The target is a DUF4390 domain-containing protein from Roseivirga, possibly a single domain of it. Its binding site is mostly helical and mixes hydrophobic side chains with charged ones, especially arginines.

Target sequence: MCRFLLLPFLFISISANAQWFSRLTLETDAYGIGNIDRSKITQIYVDETGLNENLALLPYIQKIRLRLYDLGFSISRTKSSAKFILKFDVFTSEPIIKARESSYTLRGEEQTIERKNSEGKTETITIKGEDRSIPIIEEDIYFEKVMRMKLYQRNNNRLIWQAESGIENKIDSHANYAHLLVYEPLRYFLKTTPTHPVKNAYGRRHRRIIAEMFSVPKY

Starting binder, a 63-residue minibinder: HRYTPEEAHEFVRRVFFAVMGRASDRSGGDLPSEDELDRVYQDLKANAATEEGQRRAIAKYLG

Here is the predicted structure of the unmutated complex.
Amino acid sequence: MCRFLLLPFLFISISANAQWFSRLTLETDAYGIGNIDRSKITQIYVDETGLNENLALLPYIQKIRLRLYDLGFSISRTKSSAKFILKFDVFTSEPIIKARESSYTLRGEEQTIERKNSEGKTETITIKGEDRSIPIIEEDIYFEKVMRMKLYQRNNNRLIWQAESGIENKIDSHANYAHLLVYEPLRYFLKTTPTHPVKNAYGRRHRRIIAEMFSVPKY
Amino acid sequence: HRYTPEEAHEFVRRVFFAVMGRASDRSGGDLPSEDELDRVYQDLKANAATEEGQRRAIAKYLG
């Protein structure tokens, strides 16, 4: 008779499936001029003038340099020595209100009577009027966090590549997503996306590993 | 010869992003599974400190 032995803990809850469904989708639109010769894209200066108006851009500059370096490009630390200028901007949109129709069930008049049965146990007896469905409008507030990048030839100011990547959810801060907002558009560096936009989903572990890649170890 | 932690981390980052890029290109934009990425990440970290380890990892993942 095995009556009170420890059951396996089923701490793998229904919320594990909810975390699986919490994948984060980024949408990216990129355009490059035709026939870009990657070997000619050298001495890229990441533009810092946006810092004059928005210090929230500070965490992005090092990440963009690291990503471009990892892609095999040389980085100029000064504008005067640069052959190409990468300009970027990151922002959070105004609130996006999404309305949906739903309903609230209004139960009929008197609903529940508790009684004791002949054995003294409490029974619930429901006496129902007609239920009514009352339409309501529910509003959810969303924010799009956007990274824009543009690559210019410095000597003639010709735009040769651009990208825009966005994350839409209920979080109003782009800083929590800086690693993704840098990683994602640069997947298409010097390229045109095959669709406008492409959609890429990132699982929780994908996002953590990408964030760690942009960290500097302290050993 | 052993690499500094900074040099080892740079290796891990560069190879890992190349692997992700190749997998994404091959699959039309999808990332590899989280289990596969974590396995690659841990394997790269385990091999990043030495020249021999880095050479083996490049051969294994970048062919």

The binder meets the site with its first helix, its second helix and the loop between them. Each round compares a variant with the working design, the best one so far. All structures and outcomes here are computed predictions, untested by experiment.

Round 1. How does the variant with G to D at position 21 bind compared with the starting design?

Prediction: It binds far more tightly. Glycine at this spot in the first helix makes no lasting contact, whereas aspartate forms a salt bridge with target R67. That new charge pair probably explains the gain, and D21 enters the working design.

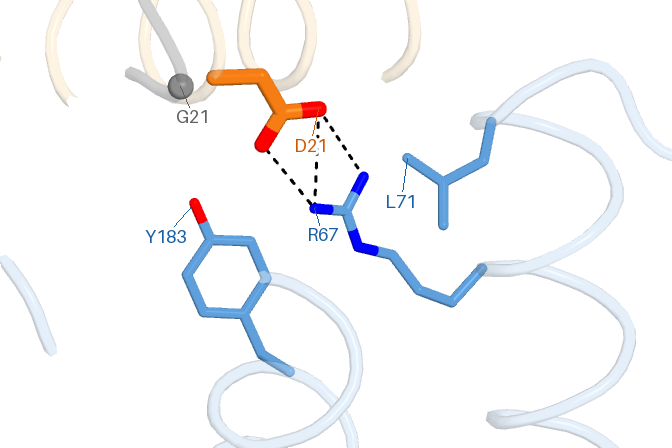
G to D at position 21 is shown near target R67, L71 and Y183, with the old residue gray, the new one orange and target residues blue. Only one of the repeated predictions is pictured each time, with dashes for its possible hydrogen bonds; the text counts only contacts that most of the models share.

Round 2. How would M to W at position 20 and P to K at position 32 change the interaction?

Prediction: They would weaken it greatly. Binder M20 rests against target Y183 and I210, while the bulkier tryptophan lies against H206 instead. In the binder's loop, K32 loses the backbone hydrogen bond that proline makes to target H206. Either edit could be responsible, and neither is kept.

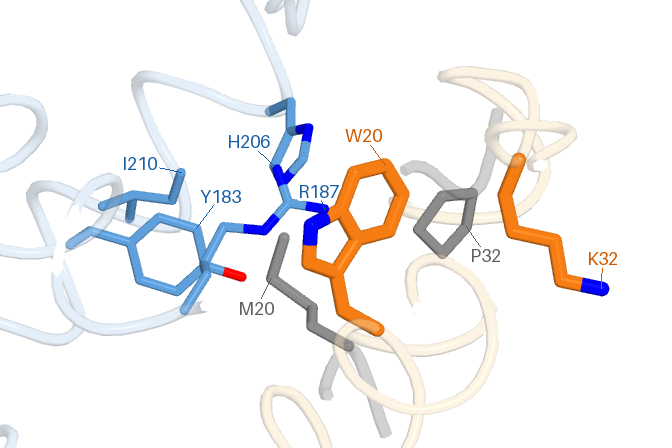
M to W at position 20 and P to K at position 32 appear with target Y183, R187, H206 and I210.

Round 3. What do H to L at position 9 and R to W at position 13 do to the interaction?

Prediction: They loosen it sharply. In the first helix, H9 hydrogen-bonds to the backbone of target M213 and S215, and binder R13 forms a salt bridge with target D70. The hydrophobic replacements are ill suited to those roles, but they cannot be placed reliably, so the cause is uncertain. Both are dropped.

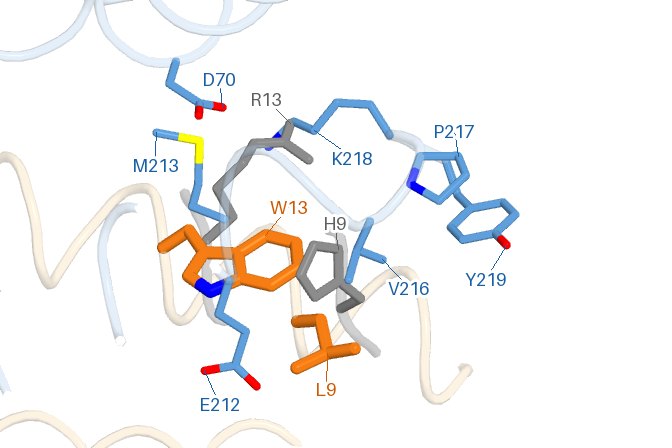
H to L at position 9 and R to W at position 13 appear with target residues including D70, M213 and P217.

Round 4. Should the pairing of F to V at position 17 and K to V at position 45 be avoided?

Prediction: Yes, modelled binding drops. Binder F17 nestles among target R67, D70, Y183, M213 and F214. The smaller valine only grazes the target, and binder D21 loses its salt bridge. Position 45, in the second helix, has no lasting contact either way, so losing the ring is the likelier cause. Neither edit stays.

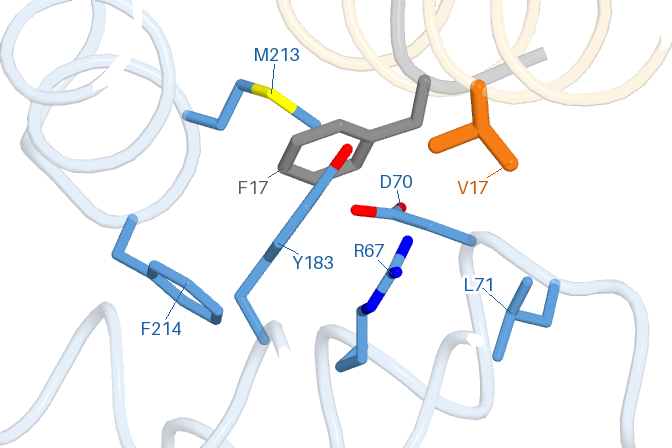
F to V at position 17 appears with target R67, D70, L71, Y183, M213 and F214.

Round 5. How does the variant with E to K at position 34 bind compared with the working design?

Prediction: It binds far more weakly. From the second helix, E34 hydrogen-bonds to the backbone of target R204 and R205. Lysine's placement is uncertain, but its side chain cannot accept such bonds and is probably repelled by these arginines. The binder keeps E34.

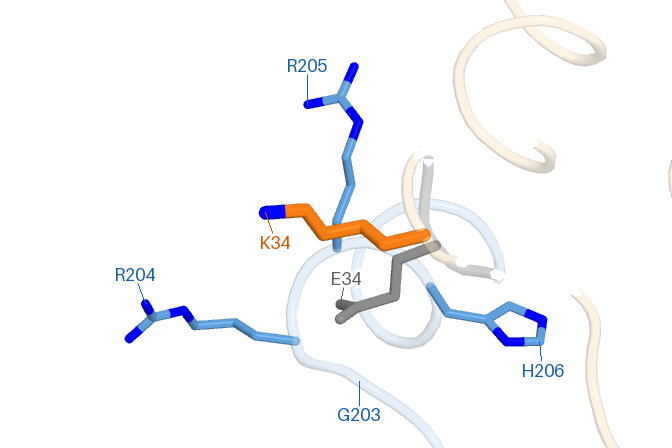
E to K at position 34 appears with target G203, R204, R205 and H206.

Round 6. How would H to I at position 9 and F to V at position 17 change the interaction?

Prediction: They would weaken it greatly. Isoleucine gives up histidine's hydrogen bonds and its contact with target P217. Valine rests only on target L71, and binder D21 again loses its salt bridge. The drop is larger than in round 4, which suggests that binder H9 matters too. Both edits are discarded.

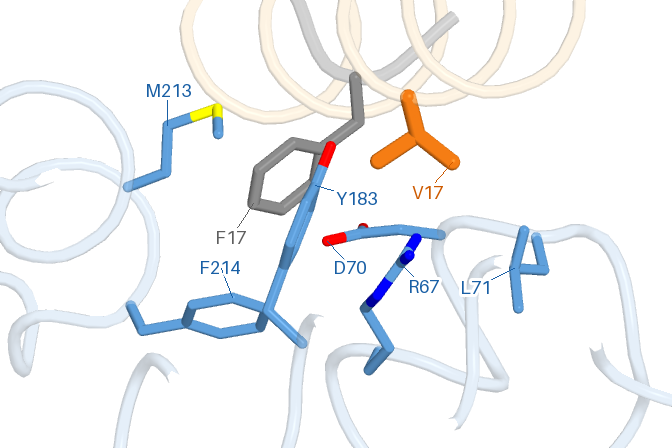
F to V at position 17 is shown among target R67, D70, L71, Y183, M213 and F214.

Round 7. What do D to E at position 35 and D to E at position 38 do to the interaction?

Prediction: They tighten it. Both aspartates, in the second helix, form salt bridges with target R205. Binder E35 only brushes that arginine, but E38 lies against target R205 and I209 and pairs with R208. Glutamate's extra carbon plausibly gives position 38 useful reach. Both edits join the working design.

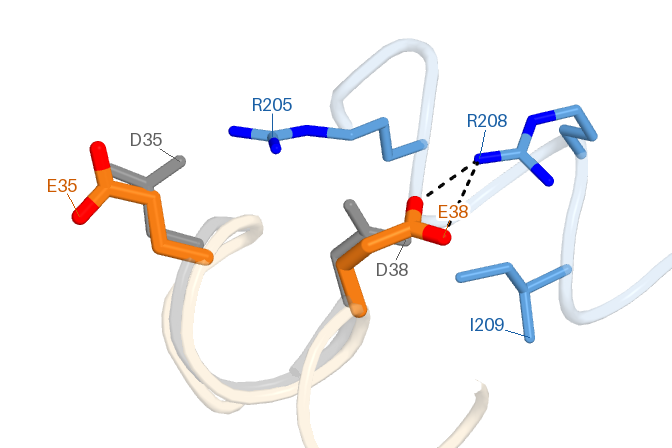
D to E at positions 35 and 38 appears with target R205, R208 and I209.

Round 8. Should the pairing of D to H at position 30 and P to I at position 32 be avoided?

Prediction: No, it boosts expected binding. Before and after, loop position 30 just grazes target R187, and the backbone at position 32 hydrogen-bonds to target H206. The contacts do not explain the gain or show which edit supplies it. Both are carried forward.

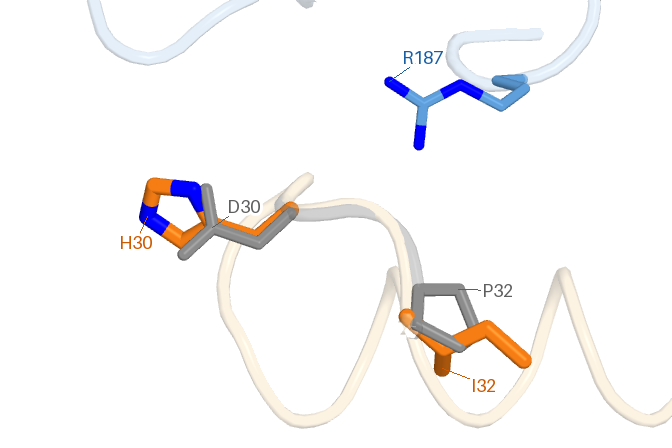
D to H at position 30 and P to I at position 32 appear with target R187.

Round 9. How does the variant with F to Y at position 16 and E to Q at position 34 bind compared with the working design?

Prediction: It binds far more weakly. In the first helix, tyrosine keeps phenylalanine's contact with target I209 but loses M213. Glutamine still hydrogen-bonds to the target backbone, yet lacks the charge for the salt bridge with R205. The added hydroxyl, the missing charge or both may be to blame, and neither edit is kept.

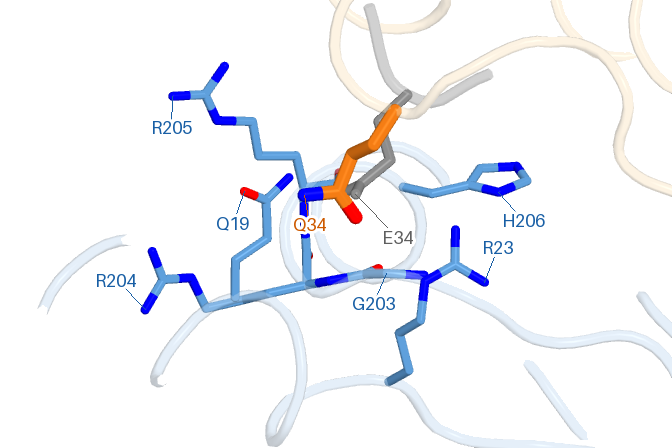
E to Q at position 34 appears with target residues including G203, R204, R205 and H206.

Round 10. How would E to M at position 6 and H to W at position 30 change the interaction?

Prediction: They would weaken it greatly. Methionine, in the first helix, settles on target P217, and tryptophan spreads across target R187, Y202 and H206. However, the binder shifts, and its R14 and D25 lose their salt bridges to target D70 and K191, respectively. The new packing seems not to repay that disruption, and the working design stands.

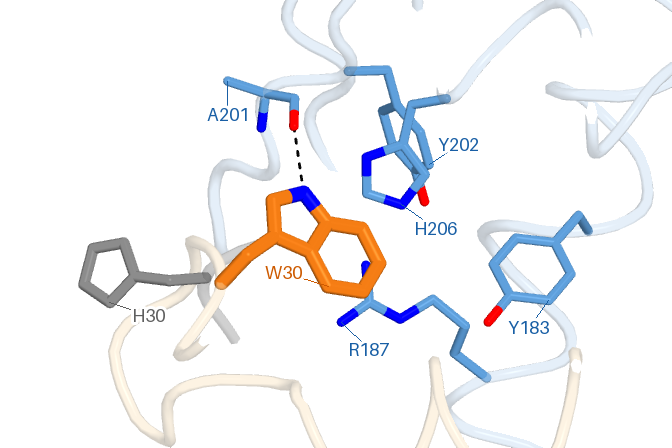
H to W at position 30 appears with target Y183, R187, A201, Y202 and H206, with the old binder overlaid on the new pose.

Round 11. What do L to Y at position 31 and L to E at position 37 do to the interaction?

Prediction: They loosen it sharply. The loop's L31 sits against target R187, Y202 and H206, and the second helix's L37 against target H206 and I209. Both replacements find hydrogen bonds to the target backbone, but the binder moves and its H9 loses hold of target M213, S215 and P217. One or both leucines may help seat the binder, and both remain.

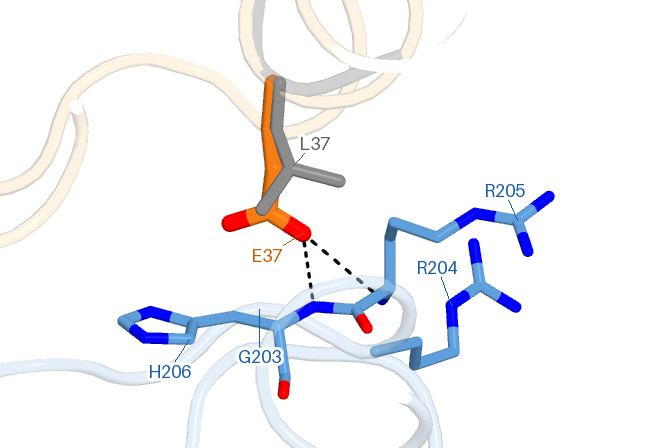
L to E at position 37 appears with target G203, R204, R205 and H206, with the old binder overlaid on the new pose.

Round 12. Should V to L at position 12 be avoided?

Prediction: Not necessarily; it is about neutral. Either side chain reaches from the first helix to target M213, so the larger one apparently adds little. The working design keeps V12.

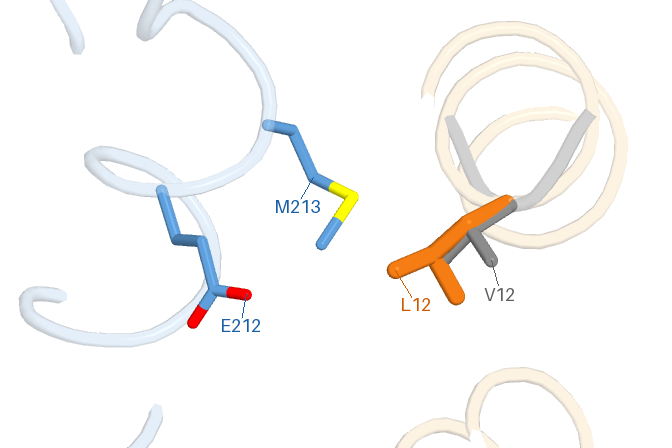
V to L at position 12 appears with target E212 and M213.

Round 13. How does the variant with L to P at position 31 and I to L at position 32 bind compared with the working design?

Prediction: It binds far more weakly. Position 31 lets go of target R187, Y202 and H206, and position 32 loses its backbone hydrogen bond to target H206. Proline's constrained backbone may reshape the loop at position 31, though the two edits' effects cannot be separated. Both are dropped.

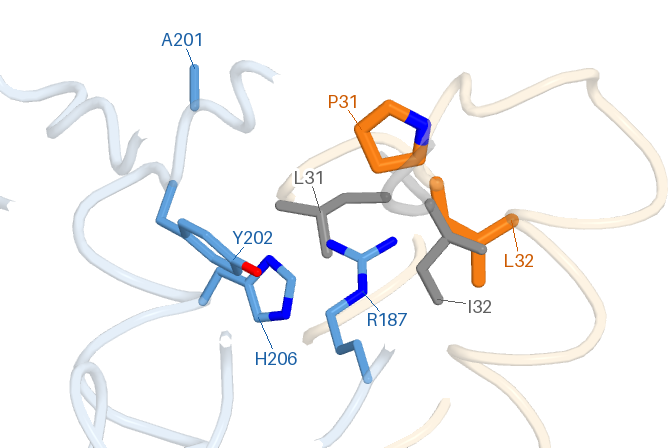
L to P at position 31 and I to L at position 32 appear with target R187, A201, Y202 and H206.

Round 14. How would L to K at position 31 and E to V at position 38 change the interaction?

Prediction: They would weaken it greatly. Lysine holds none of leucine's contacts, perhaps because target R187 repels it. Valine still touches target R205 but cannot make glutamate's salt bridges to R205 and R208. Either loss could matter, and the working design is unchanged.

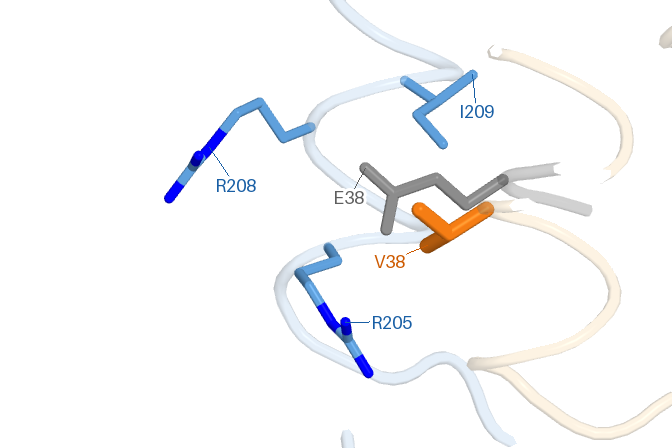
E to V at position 38 appears with target R205, R208 and I209.

Round 15. What does E to D at position 35 do to the interaction?

Prediction: Nothing notable; the interaction holds. Aspartate regains its salt bridge with target R205, while binder R14 loses its bridge to target D70. The even result suggests that position 38 supplies the gain in round 7. The binder keeps E35.

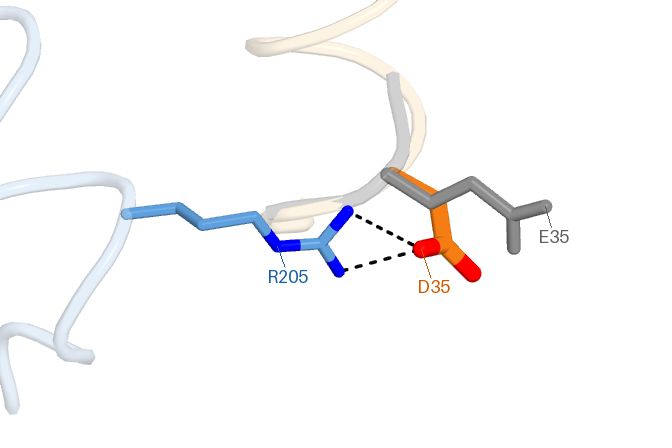
E to D at position 35 appears with target R205.

The best design overall is the working design from round 8, predicted to bind far more tightly than the start. It carries G to D at position 21, D to H at position 30, P to I at position 32, and D to E at positions 35 and 38.

Final sequence: HRYTPEEAHEFVRRVFFAVMDRASDRSGGHLISEEELERVYQDLKANAATEEGQRRAIAKYLG

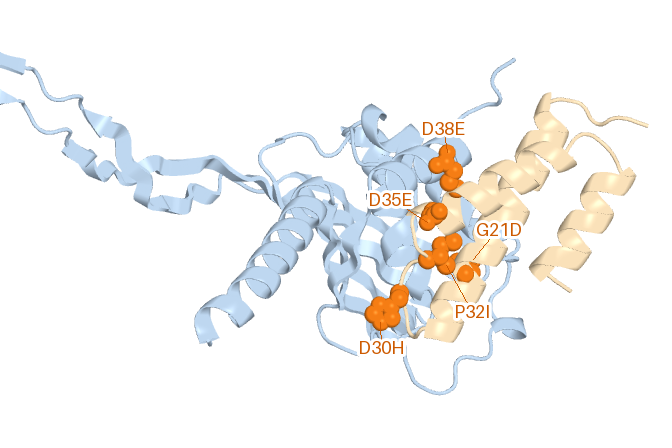
The whole final complex shows the target in pale blue, the binder in pale orange and the side chains that differ from the start as orange spheres.

Against this target, the predictions favor acidic binder residues facing its arginines: aspartate at position 21 for target R67, and glutamates at 34 and 38 for the stretch from target R204 to R208. Single edits support positions 21 and 34, while the other preferences rest on paired edits and are less certain. In the first helix, the predictions favor phenylalanines at 16 and 17 around target M213, a hydrogen-bonding histidine at 9, and arginine at 13 opposite target D70. Near target H206, they favor leucines at 31 and 37 and a loop that carries H30 with I32 and keeps its backbone hydrogen bond.

Binder position 12 accepts valine or leucine, and position 35 either acid. The predictions argue against removing the negative charge at 34 or 38, shrinking 17, making 9 and 13 hydrophobic, replacing the leucine at 31, or adding bulky rings whose new contacts come at the cost of existing ones.